# Shaping a minibinder against a pseudouridine synthase

The starting design was a 63-residue minibinder with two helices and a pair of short strands. It lay against 23S rRNA pseudouridine1911/1915/1917 synthase from Cyclonatronum, whose sequence here may represent only one domain. All structures and outcomes below came from computational prediction, and none was measured.

Target: MFTPLPEIIHEDADLIVLSKPAGMPVEFNPFSERSLQDFVADHCGHGIHIKTGPGVVHRLDKVTSGLVVMAKKPSILKQLNADFAERRVEKIYHLRVTGTPEPAAATLTHELEKDDLARKAVILPRKTRNSKTAILHYTTEPSPPSESSSQKSGEHPNTSLLRISLETGRYHQIRAQLAAMGHPILGDTTYGGPEAARVMLHCSGLVIRHPKTGKLLRLNSPAPF

Starting binder: MKKFTKEEYEEIYEEMKEEYENLLDGMDPDESDQKAIQEFQKRIYEVFYLDPKTGKLKPRNLR

The two are predicted to dock like this:
Amino acid sequence: MFTPLPEIIHEDADLIVLSKPAGMPVEFNPFSERSLQDFVADHCGHGIHIKTGPGVVHRLDKVTSGLVVMAKKPSILKQLNADFAERRVEKIYHLRVTGTPEPAAATLTHELEKDDLARKAVILPRKTRNSKTAILHYTTEPSPPSESSSQKSGEHPNTSLLRISLETGRYHQIRAQLAAMGHPILGDTTYGGPEAARVMLHCSGLVIRHPKTGKLLRLNSPAPF
Amino acid sequence: MKKFTKEEYEEIYEEMKEEYENLLDGMDPDESDQKAIQEFQKRIYEVFYLDPKTGKLKPRNLR
């Protein structure tokens, strides 16, 4: 069994952006075979000027595919950390869910708490001391041009492709919020989604300001589903 | 300094693997998440060491 290799989307002397395959962890994990961080370390070699290796500023769940940014220099890592922490980064996800959400576009706001024993996020009816506010905006995409190939719809009838703009990035947030709406993600059996070849969740867009040049980087990785 | 059998290390390994993988899930870890990850890394290396030749965890005090 082979995990696809990461795709390099953008690279300069200061940072690298990749599209991570599903099933690969972002950062080094001594229990796992290979992470995206390991791939970047091997690819960049001496181009990494951070003692602990490529600078991880954000993550995706292991099951999630899509865009990840890593820093090559300590000053870049520091600025990117600040930008992600202060929500100065725009993050877009695409995902496939059961059914057709109504309304076709909305903002979902929930209180989430991590259940460590179940290894799941739980939606709470009210704020608690341990809950975290989770906010996302979704729109339902029209049937994509890939529907001209006709076979995708037949595999998972009555599904919808959603575009999500994240305001927050809580533990399992998208997965929990969509399931709570009654529209779990395909492949996300932990949250009640039907079985599929993968969890159909992909980080398809990032907009970041380059820490050195100040230029806006608009990064795209189309969902493979 | 506590010594464990091979079987005990295998059980600890699998338990720590599951817990650590779950800690690494999440998209935008906050300061408390980062601290939990760092504290767990210390616990891993109290029990295991990372073999530089293989890149694999090995037990520190095998009985």

The binder's Tyr13, Met16, Lys17, Tyr20, Ile44 and Leu57 gathered around target Phe31. Its first helix also reached target Arg119 and Tyr171, and led into an acidic loop that formed salt bridges with target Lys91 and Lys132. Each variant was made from and compared with the baseline, the best design up to that point.

## The first helix and the acidic loop

Tyr13→Phe/Leu24→Phe was predicted to be strongly deleterious. Binder Tyr13 had rested on target Phe31, and Leu24 on target Asn29, but the variant could not be placed with confidence. Either the lost hydroxyl or the added ring might have been responsible.

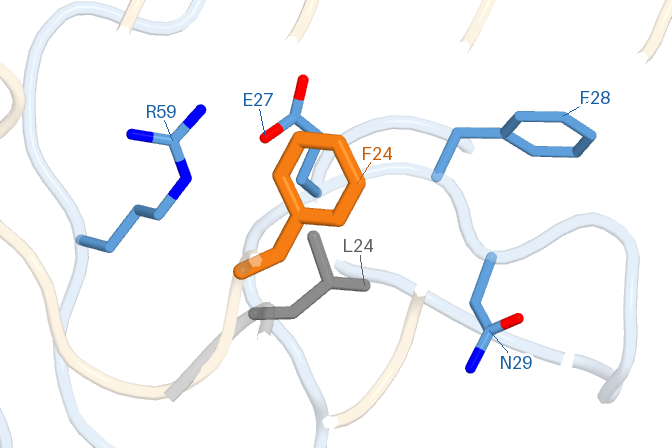
Leu24→Phe is shown near target Glu27, Phe28, Asn29 and Arg59, with the old side chain gray, the new one orange and target residues blue. Here and below, any dashes link polar atoms that lie close in one sampled model; a bond that most other predictions lack is treated as absent in the text.

Glu21→Gln left predicted affinity about the same and was not kept. The binder's glutamate had formed a salt bridge with target Lys62. Glutamine still lay against that lysine and hydrogen-bonded to target Asn29, which may have compensated for the missing charge.

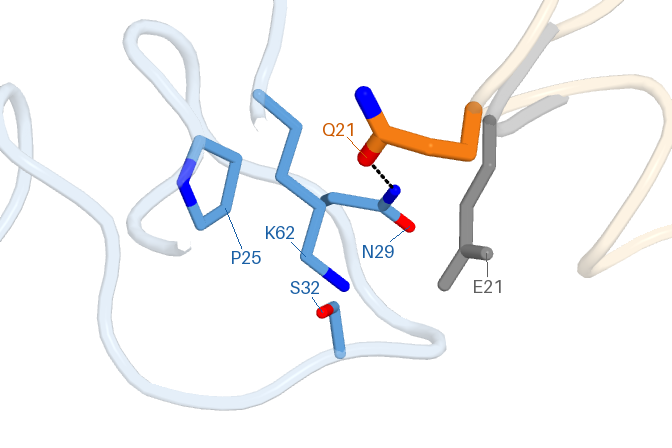
Glu21→Gln is shown with target Pro25, Asn29, Ser32 and Lys62.

Asp30→Gln was also predicted to be neutral, so the baseline stood. Binder residue 30 gave up its salt bridge with target Lys132 and settled against target Gly169. The binder shifted, gaining some hydrogen bonds and losing others, apparently in an even exchange.

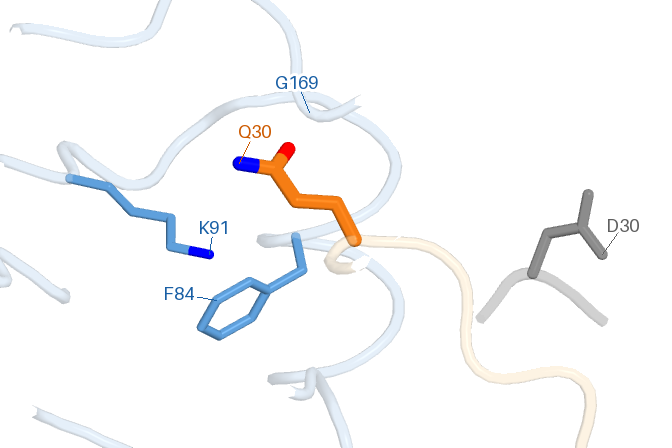
Asp30→Gln is shown beside target Phe84, Lys91 and Gly169, with the old binder laid onto the new pose.

With Met16→Gln/Glu19→Tyr/Pro29→Met, predicted affinity fell. Binder residue 16 still met target Phe31, residue 19 still only grazed target Arg119, and residue 29 stayed against target Arg59. These contacts did not explain the decline, although removing a proline could have loosened the loop.

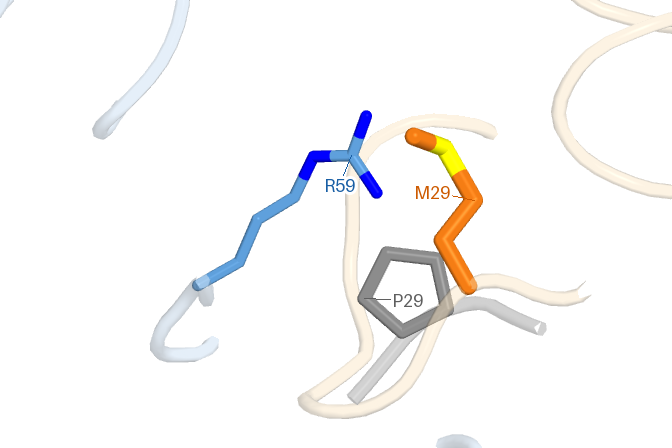
Pro29→Met is shown next to target Arg59.

Glu18→Arg made little difference to predicted affinity and was set aside. A salt bridge with target Arg119 gave way to two neighboring positive charges, yet the side chains remained in contact. The ion pair therefore seemed dispensable, perhaps offset by the backbone hydrogen bonds that appeared with target Lys114 and Gly169.

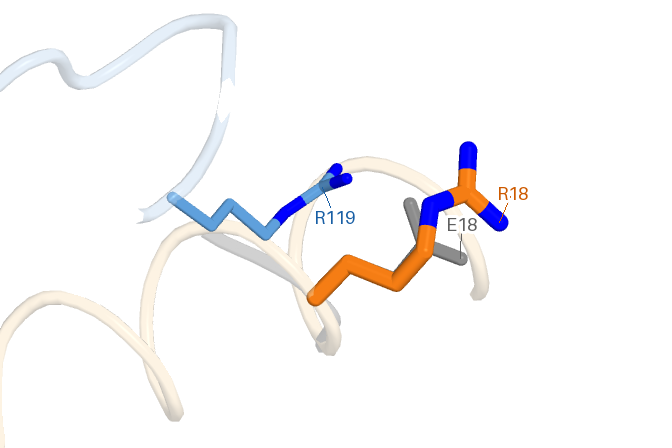
Glu18→Arg is shown next to target Arg119.

## The second helix and the contacts flanking the loop

Gln34→His/Leu50→Ile was predicted to be beneficial and became the baseline. Binder Gln34 had lacked a steady partner, whereas histidine packed against target Val56 and Leu77 and hydrogen-bonded to target Asn81 and the Val56 backbone. A flat ring with polar nitrogens suits such a mixed surface. Binder residue 50 remained at the fringe, near target Phe28. The binder also shifted, with Tyr20 now bonding to the target's Phe28 backbone and Asn22 to target Arg119, so the gain could not be assigned to one contact.

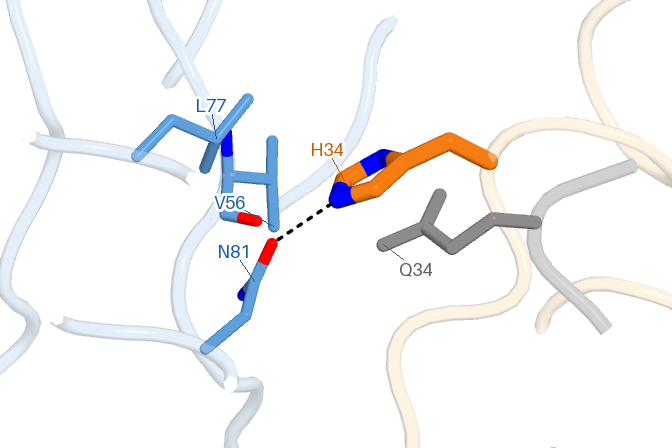
Gln34→His is shown with target Val56, Leu77 and Asn81, with the old binder laid onto the new pose.

Predicted affinity was much lower for Tyr20→Asn/Asn22→Thr. Binder Tyr20 had spanned target Asn29, Pro30 and Phe31. The smaller asparagine hydrogen-bonded to Asn29 but lost both Pro30 and the bond to the target's Phe28 backbone. Binder Thr22 touched target Arg119 without hydrogen-bonding to it, and the pose moved. Reduced aromatic packing was a plausible cause, though neither mutation was tested alone.

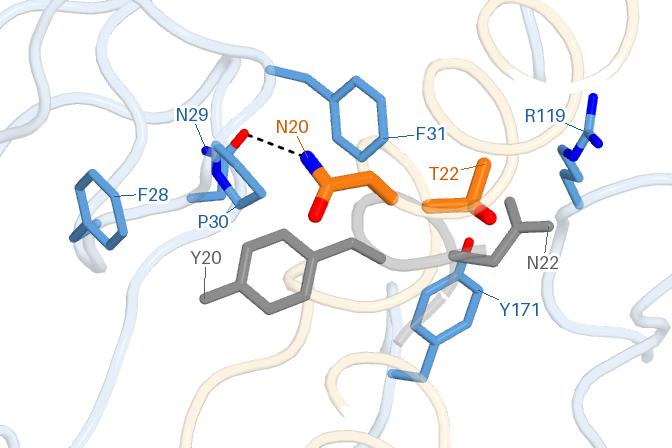
Tyr20→Asn/Asn22→Thr is shown among target Phe28, Asn29, Pro30, Phe31, Arg119 and Tyr171.

The calculation strongly disfavored Glu21→His/Asp28→Glu. Binder residue 21 lost its hydrogen bond to target Asn29. Binder Asp28 had engaged target Lys132, Arg170 and the Tyr171 backbone, but the longer glutamate went instead to target Phe84, Lys91 and Gly169. As the binder shifted, its Pro29 lost a backbone hydrogen bond to target Arg59. Keeping the charge may not have been enough to keep the loop in register.

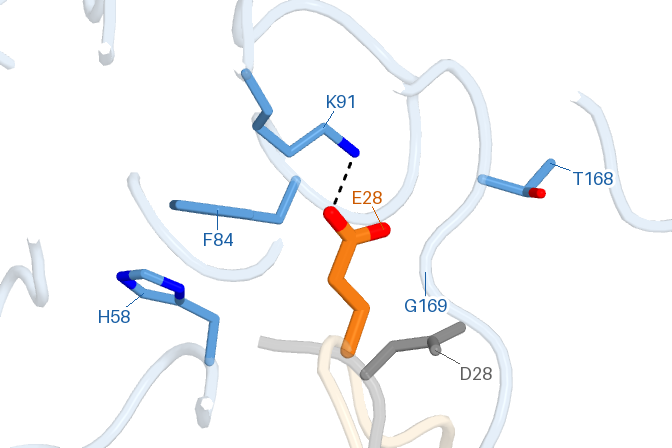
Asp28→Glu is shown near target His58, Phe84, Lys91, Thr168 and Gly169, with the old binder laid onto the new pose.

Met27→Ala/Glu31→Ala/Ile44→Leu caused a steep fall in predicted affinity. Binder Met27 had lain against target Arg59, which alanine scarcely reached. Binder residue 31 lost a backbone hydrogen bond to that arginine and a salt bridge with target Lys132, while residue 44 moved from target Phe31 to Pro30. The loop probably lost support, but the leucine could also have contributed.

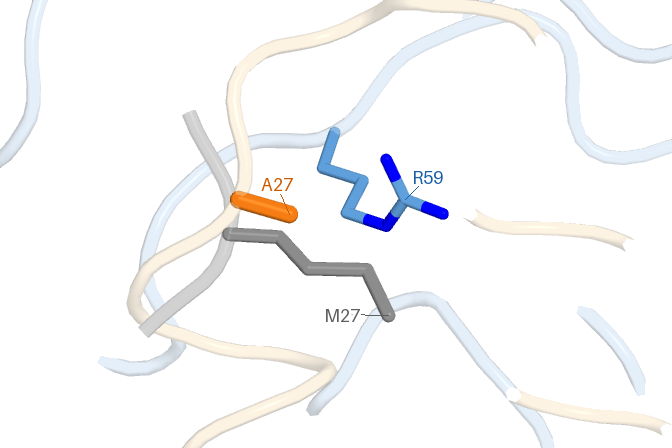
Met27→Ala is shown next to target Arg59.

Asp28→Tyr/Pro29→Tyr/Asp33→Glu was predicted to be deleterious. Binder Tyr28 touched target Gly169 in place of the aspartate's salt bridge and hydrogen bond. Binder Tyr29 bonded to target Glu27 but lacked the proline's backbone bond to target Arg59, and Glu33 made only glancing contact. In the shifted pose, binder Asp30 also lost its salt bridge with target Lys91, suggesting that the new rings did not repay the polar contacts given up.

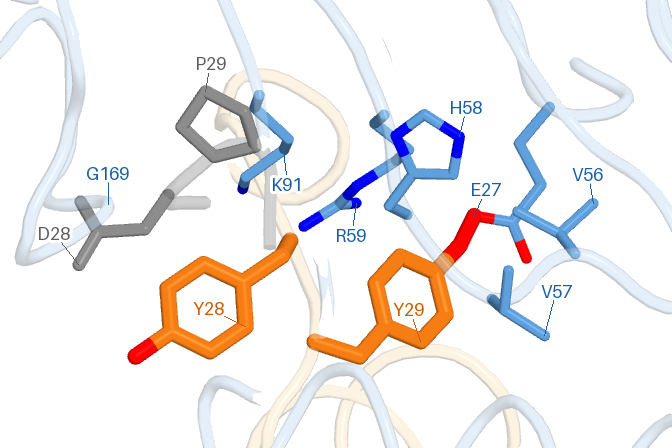
Pro29→Tyr and Asp28→Tyr are shown with target Glu27, Val56, Val57, His58, Arg59, Lys91 and Gly169, with the old binder laid onto the new pose.

Tyr13→Pro/Glu18→Lys/Ile50→Glu was heavily disfavored by the calculation, which found no reliable binding position. Binder Tyr13 had packed on target Phe31, while residues 18 and 50 had only brushed target Arg119 and Phe28, respectively. Proline could have both removed that packing and distorted the helix, although its effect was not isolated.

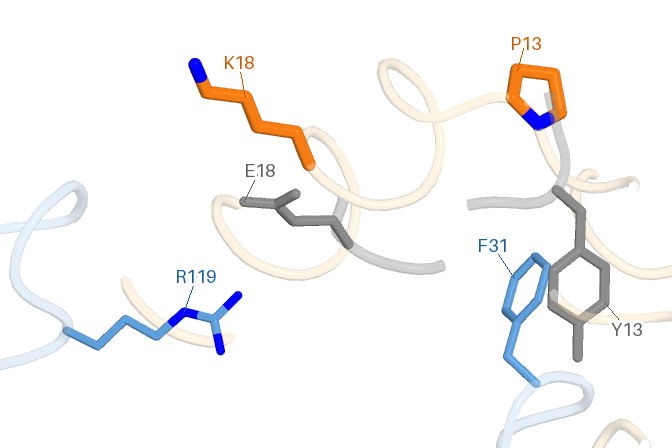
Tyr13→Pro and Glu18→Lys are shown near target Phe31 and Arg119, with the variant laid onto the earlier design's pose.

Asn22→Asp/Gly26→Ser/His34→Gln was predicted to be neutral and was not adopted. Binder residue 22 turned its hydrogen bond with target Arg119 into a salt bridge, while residue 26 lost its backbone bond to target Lys114. Binder Gln34 left the histidine's site and bonded to target Glu27. Gains may have balanced losses, and histidine was evidently not essential in this combination.

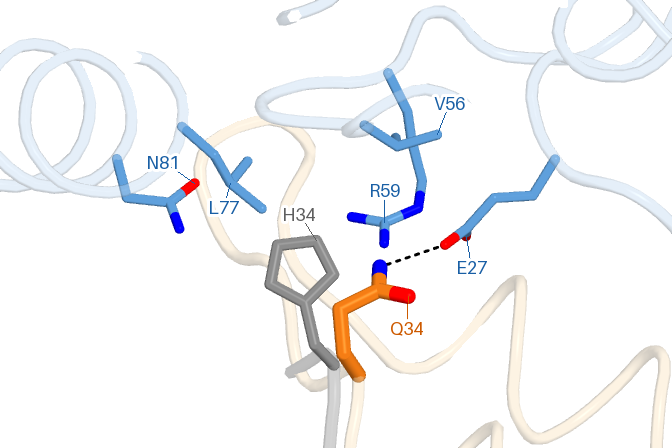
His34→Gln is shown with target Glu27, Val56, Arg59, Leu77 and Asn81.

## The patch around target Phe31 and the nearby strands

Ile44→Asp sharply lowered predicted affinity and left no trustworthy pose. Binder Ile44 had packed against target Phe31. Aspartate probably offered that ring too little nonpolar surface and introduced a charge that was costly to bury, and it may also have disturbed the binder's own fold.

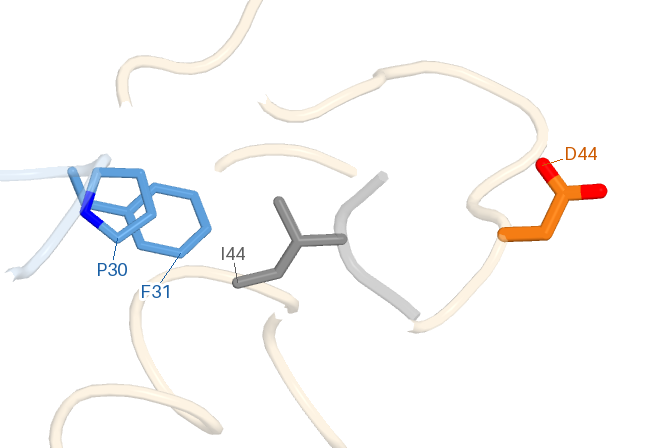
Ile44→Asp is shown beside target Pro30 and Phe31, with the variant laid onto the earlier design's pose.

Predicted affinity rose with Gly55→Asn/Leu57→Ala/Asn61→Tyr, and all three mutations entered the baseline. Where glycine had made no lasting contact, binder Asn55 packed on target Phe28 and hydrogen-bonded to target Asp38. Binder Ala57 retained the leucine's contacts with target Pro30 and Phe31 and added a backbone hydrogen bond to Pro30. Binder Ile44 now reached Pro30 too, and Phe48 reached Phe31, suggesting that the smaller residue allowed a closer fit. Binder residue 61 had no steady partner before or after, and the individual contributions remained unresolved.

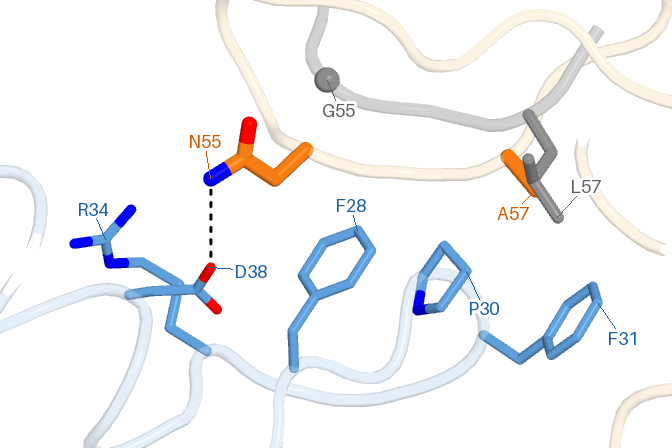
Leu57→Ala and Gly55→Asn are shown with target Phe28, Pro30, Phe31, Arg34 and Asp38.

## The ends of the loop and the edge of the sheet

Lys17→Thr/Gly26→Phe/Asp30→Tyr was predicted to be markedly deleterious. Binder residue 17 stayed on target Phe31. Binder Phe26 spread over target Lys114, Asp116, Arg119 and Tyr171, well beyond the glycine's reach. Binder Tyr30 lodged among target residues including His58, Phe84, Tyr93 and Leu166, but gave up the aspartate's salt bridge with target Lys91. Binder His34 also lost its bond to target Asn81. The extra packing may have come at the price of strain and lost polar contacts.

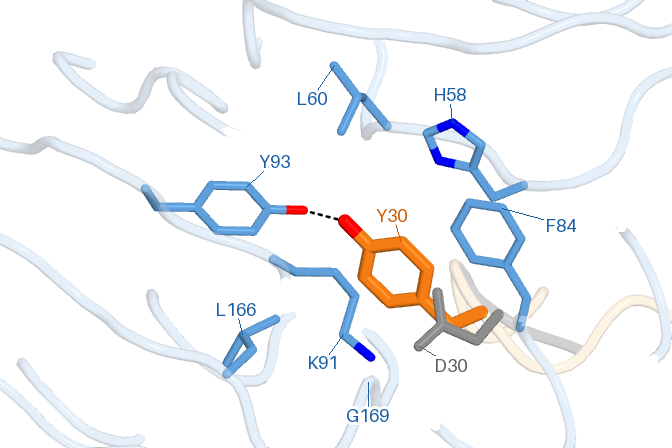
Asp30→Tyr is shown among target His58, Leu60, Phe84, Lys91, Tyr93, Leu166 and Gly169.

The reversion Ile50→Leu left predicted affinity essentially unchanged, and isoleucine was retained. Binder residue 50 traded contact with target Pro30 for target Phe28, so either hydrophobic shape seemed adequate. This hinted that His34 had driven the earlier gain from Gln34→His/Leu50→Ile, although the background had since changed.

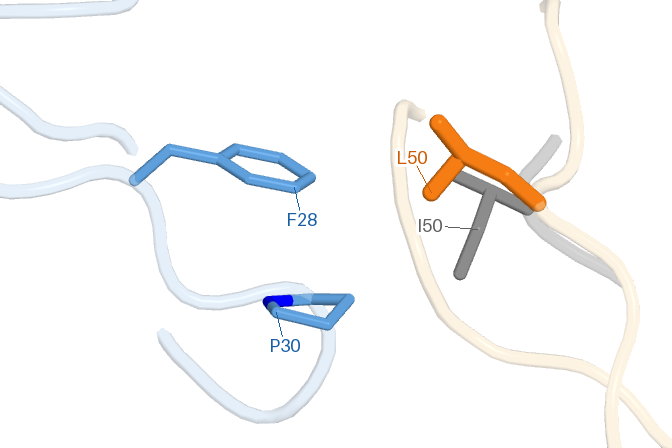
Ile50→Leu is shown with target Phe28 and Pro30.

Ser32→Val was favored by the calculation and became the baseline. Binder Ser32 had only skimmed target Arg59, whereas valine packed against target Val56 and His58. Its branched, nonpolar side chain probably covered a surface that serine had left unused. Nearby, binder Asp25 gained a salt bridge with target Arg59 and binder Glu31 reached target Ala85, although Tyr20 lost its bond to the target's Phe28 backbone.

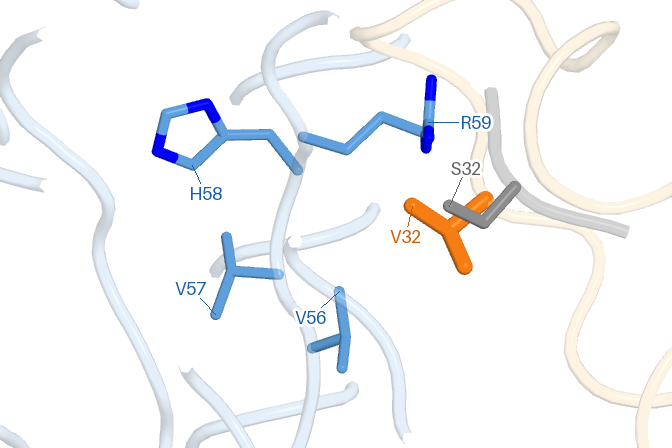
Ser32→Val is shown with target Val56, Val57, His58 and Arg59.

## The interface as a whole

The best design carried Ser32→Val/Gln34→His/Leu50→Ile/Gly55→Asn/Leu57→Ala/Asn61→Tyr. Its interface was modelled with confidence, and its predicted affinity was far higher than that of the starting design.

Final binder: MKKFTKEEYEEIYEEMKEEYENLLDGMDPDEVDHKAIQEFQKRIYEVFYIDPKTNKAKPRYLR

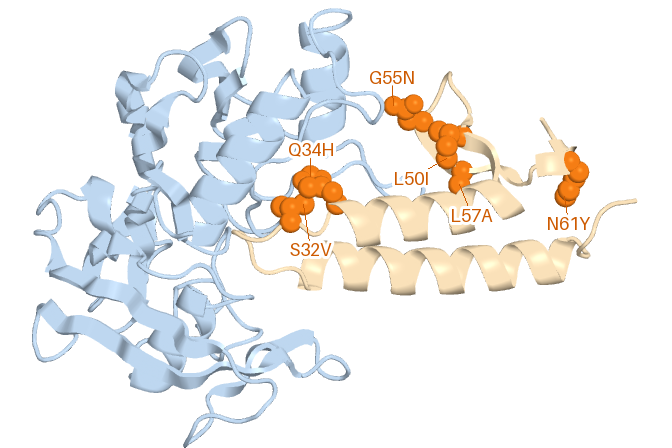
The final complex is shown with the target pale blue, the binder pale orange and the side chains that differ from the start as orange spheres.

The predictions favored a close, largely nonpolar enclosure for target Pro30 and Phe31. In the binder, this meant tyrosines at 13 and 20, Met16, a hydrophobic residue at 44 and either isoleucine or leucine at 50. A small residue at 57 was favored together with asparagine at 55, which reached target Asp38. A negative charge at binder position 44 was the clearest thing to avoid.

Against the target's basic surface of Arg59, Lys91, Lys132 and Arg170, the calculation favored a compact, acidic binder loop retaining Met27, Asp28, Pro29 and Glu31. Variants that shortened, lengthened or added rings to these side chains fared worse, though always with several mutations at once. Binder Val32 supplied useful nonpolar packing on target Val56 and His58, with His34 a likely but replaceable contributor beside it. Salt bridges from binder positions 18, 21 and 30 could each be given up in the starting design at little predicted cost. Overall, the predictions favored filling small gaps at the edge of the interface while preserving the loop's geometry and the packing around target Phe31.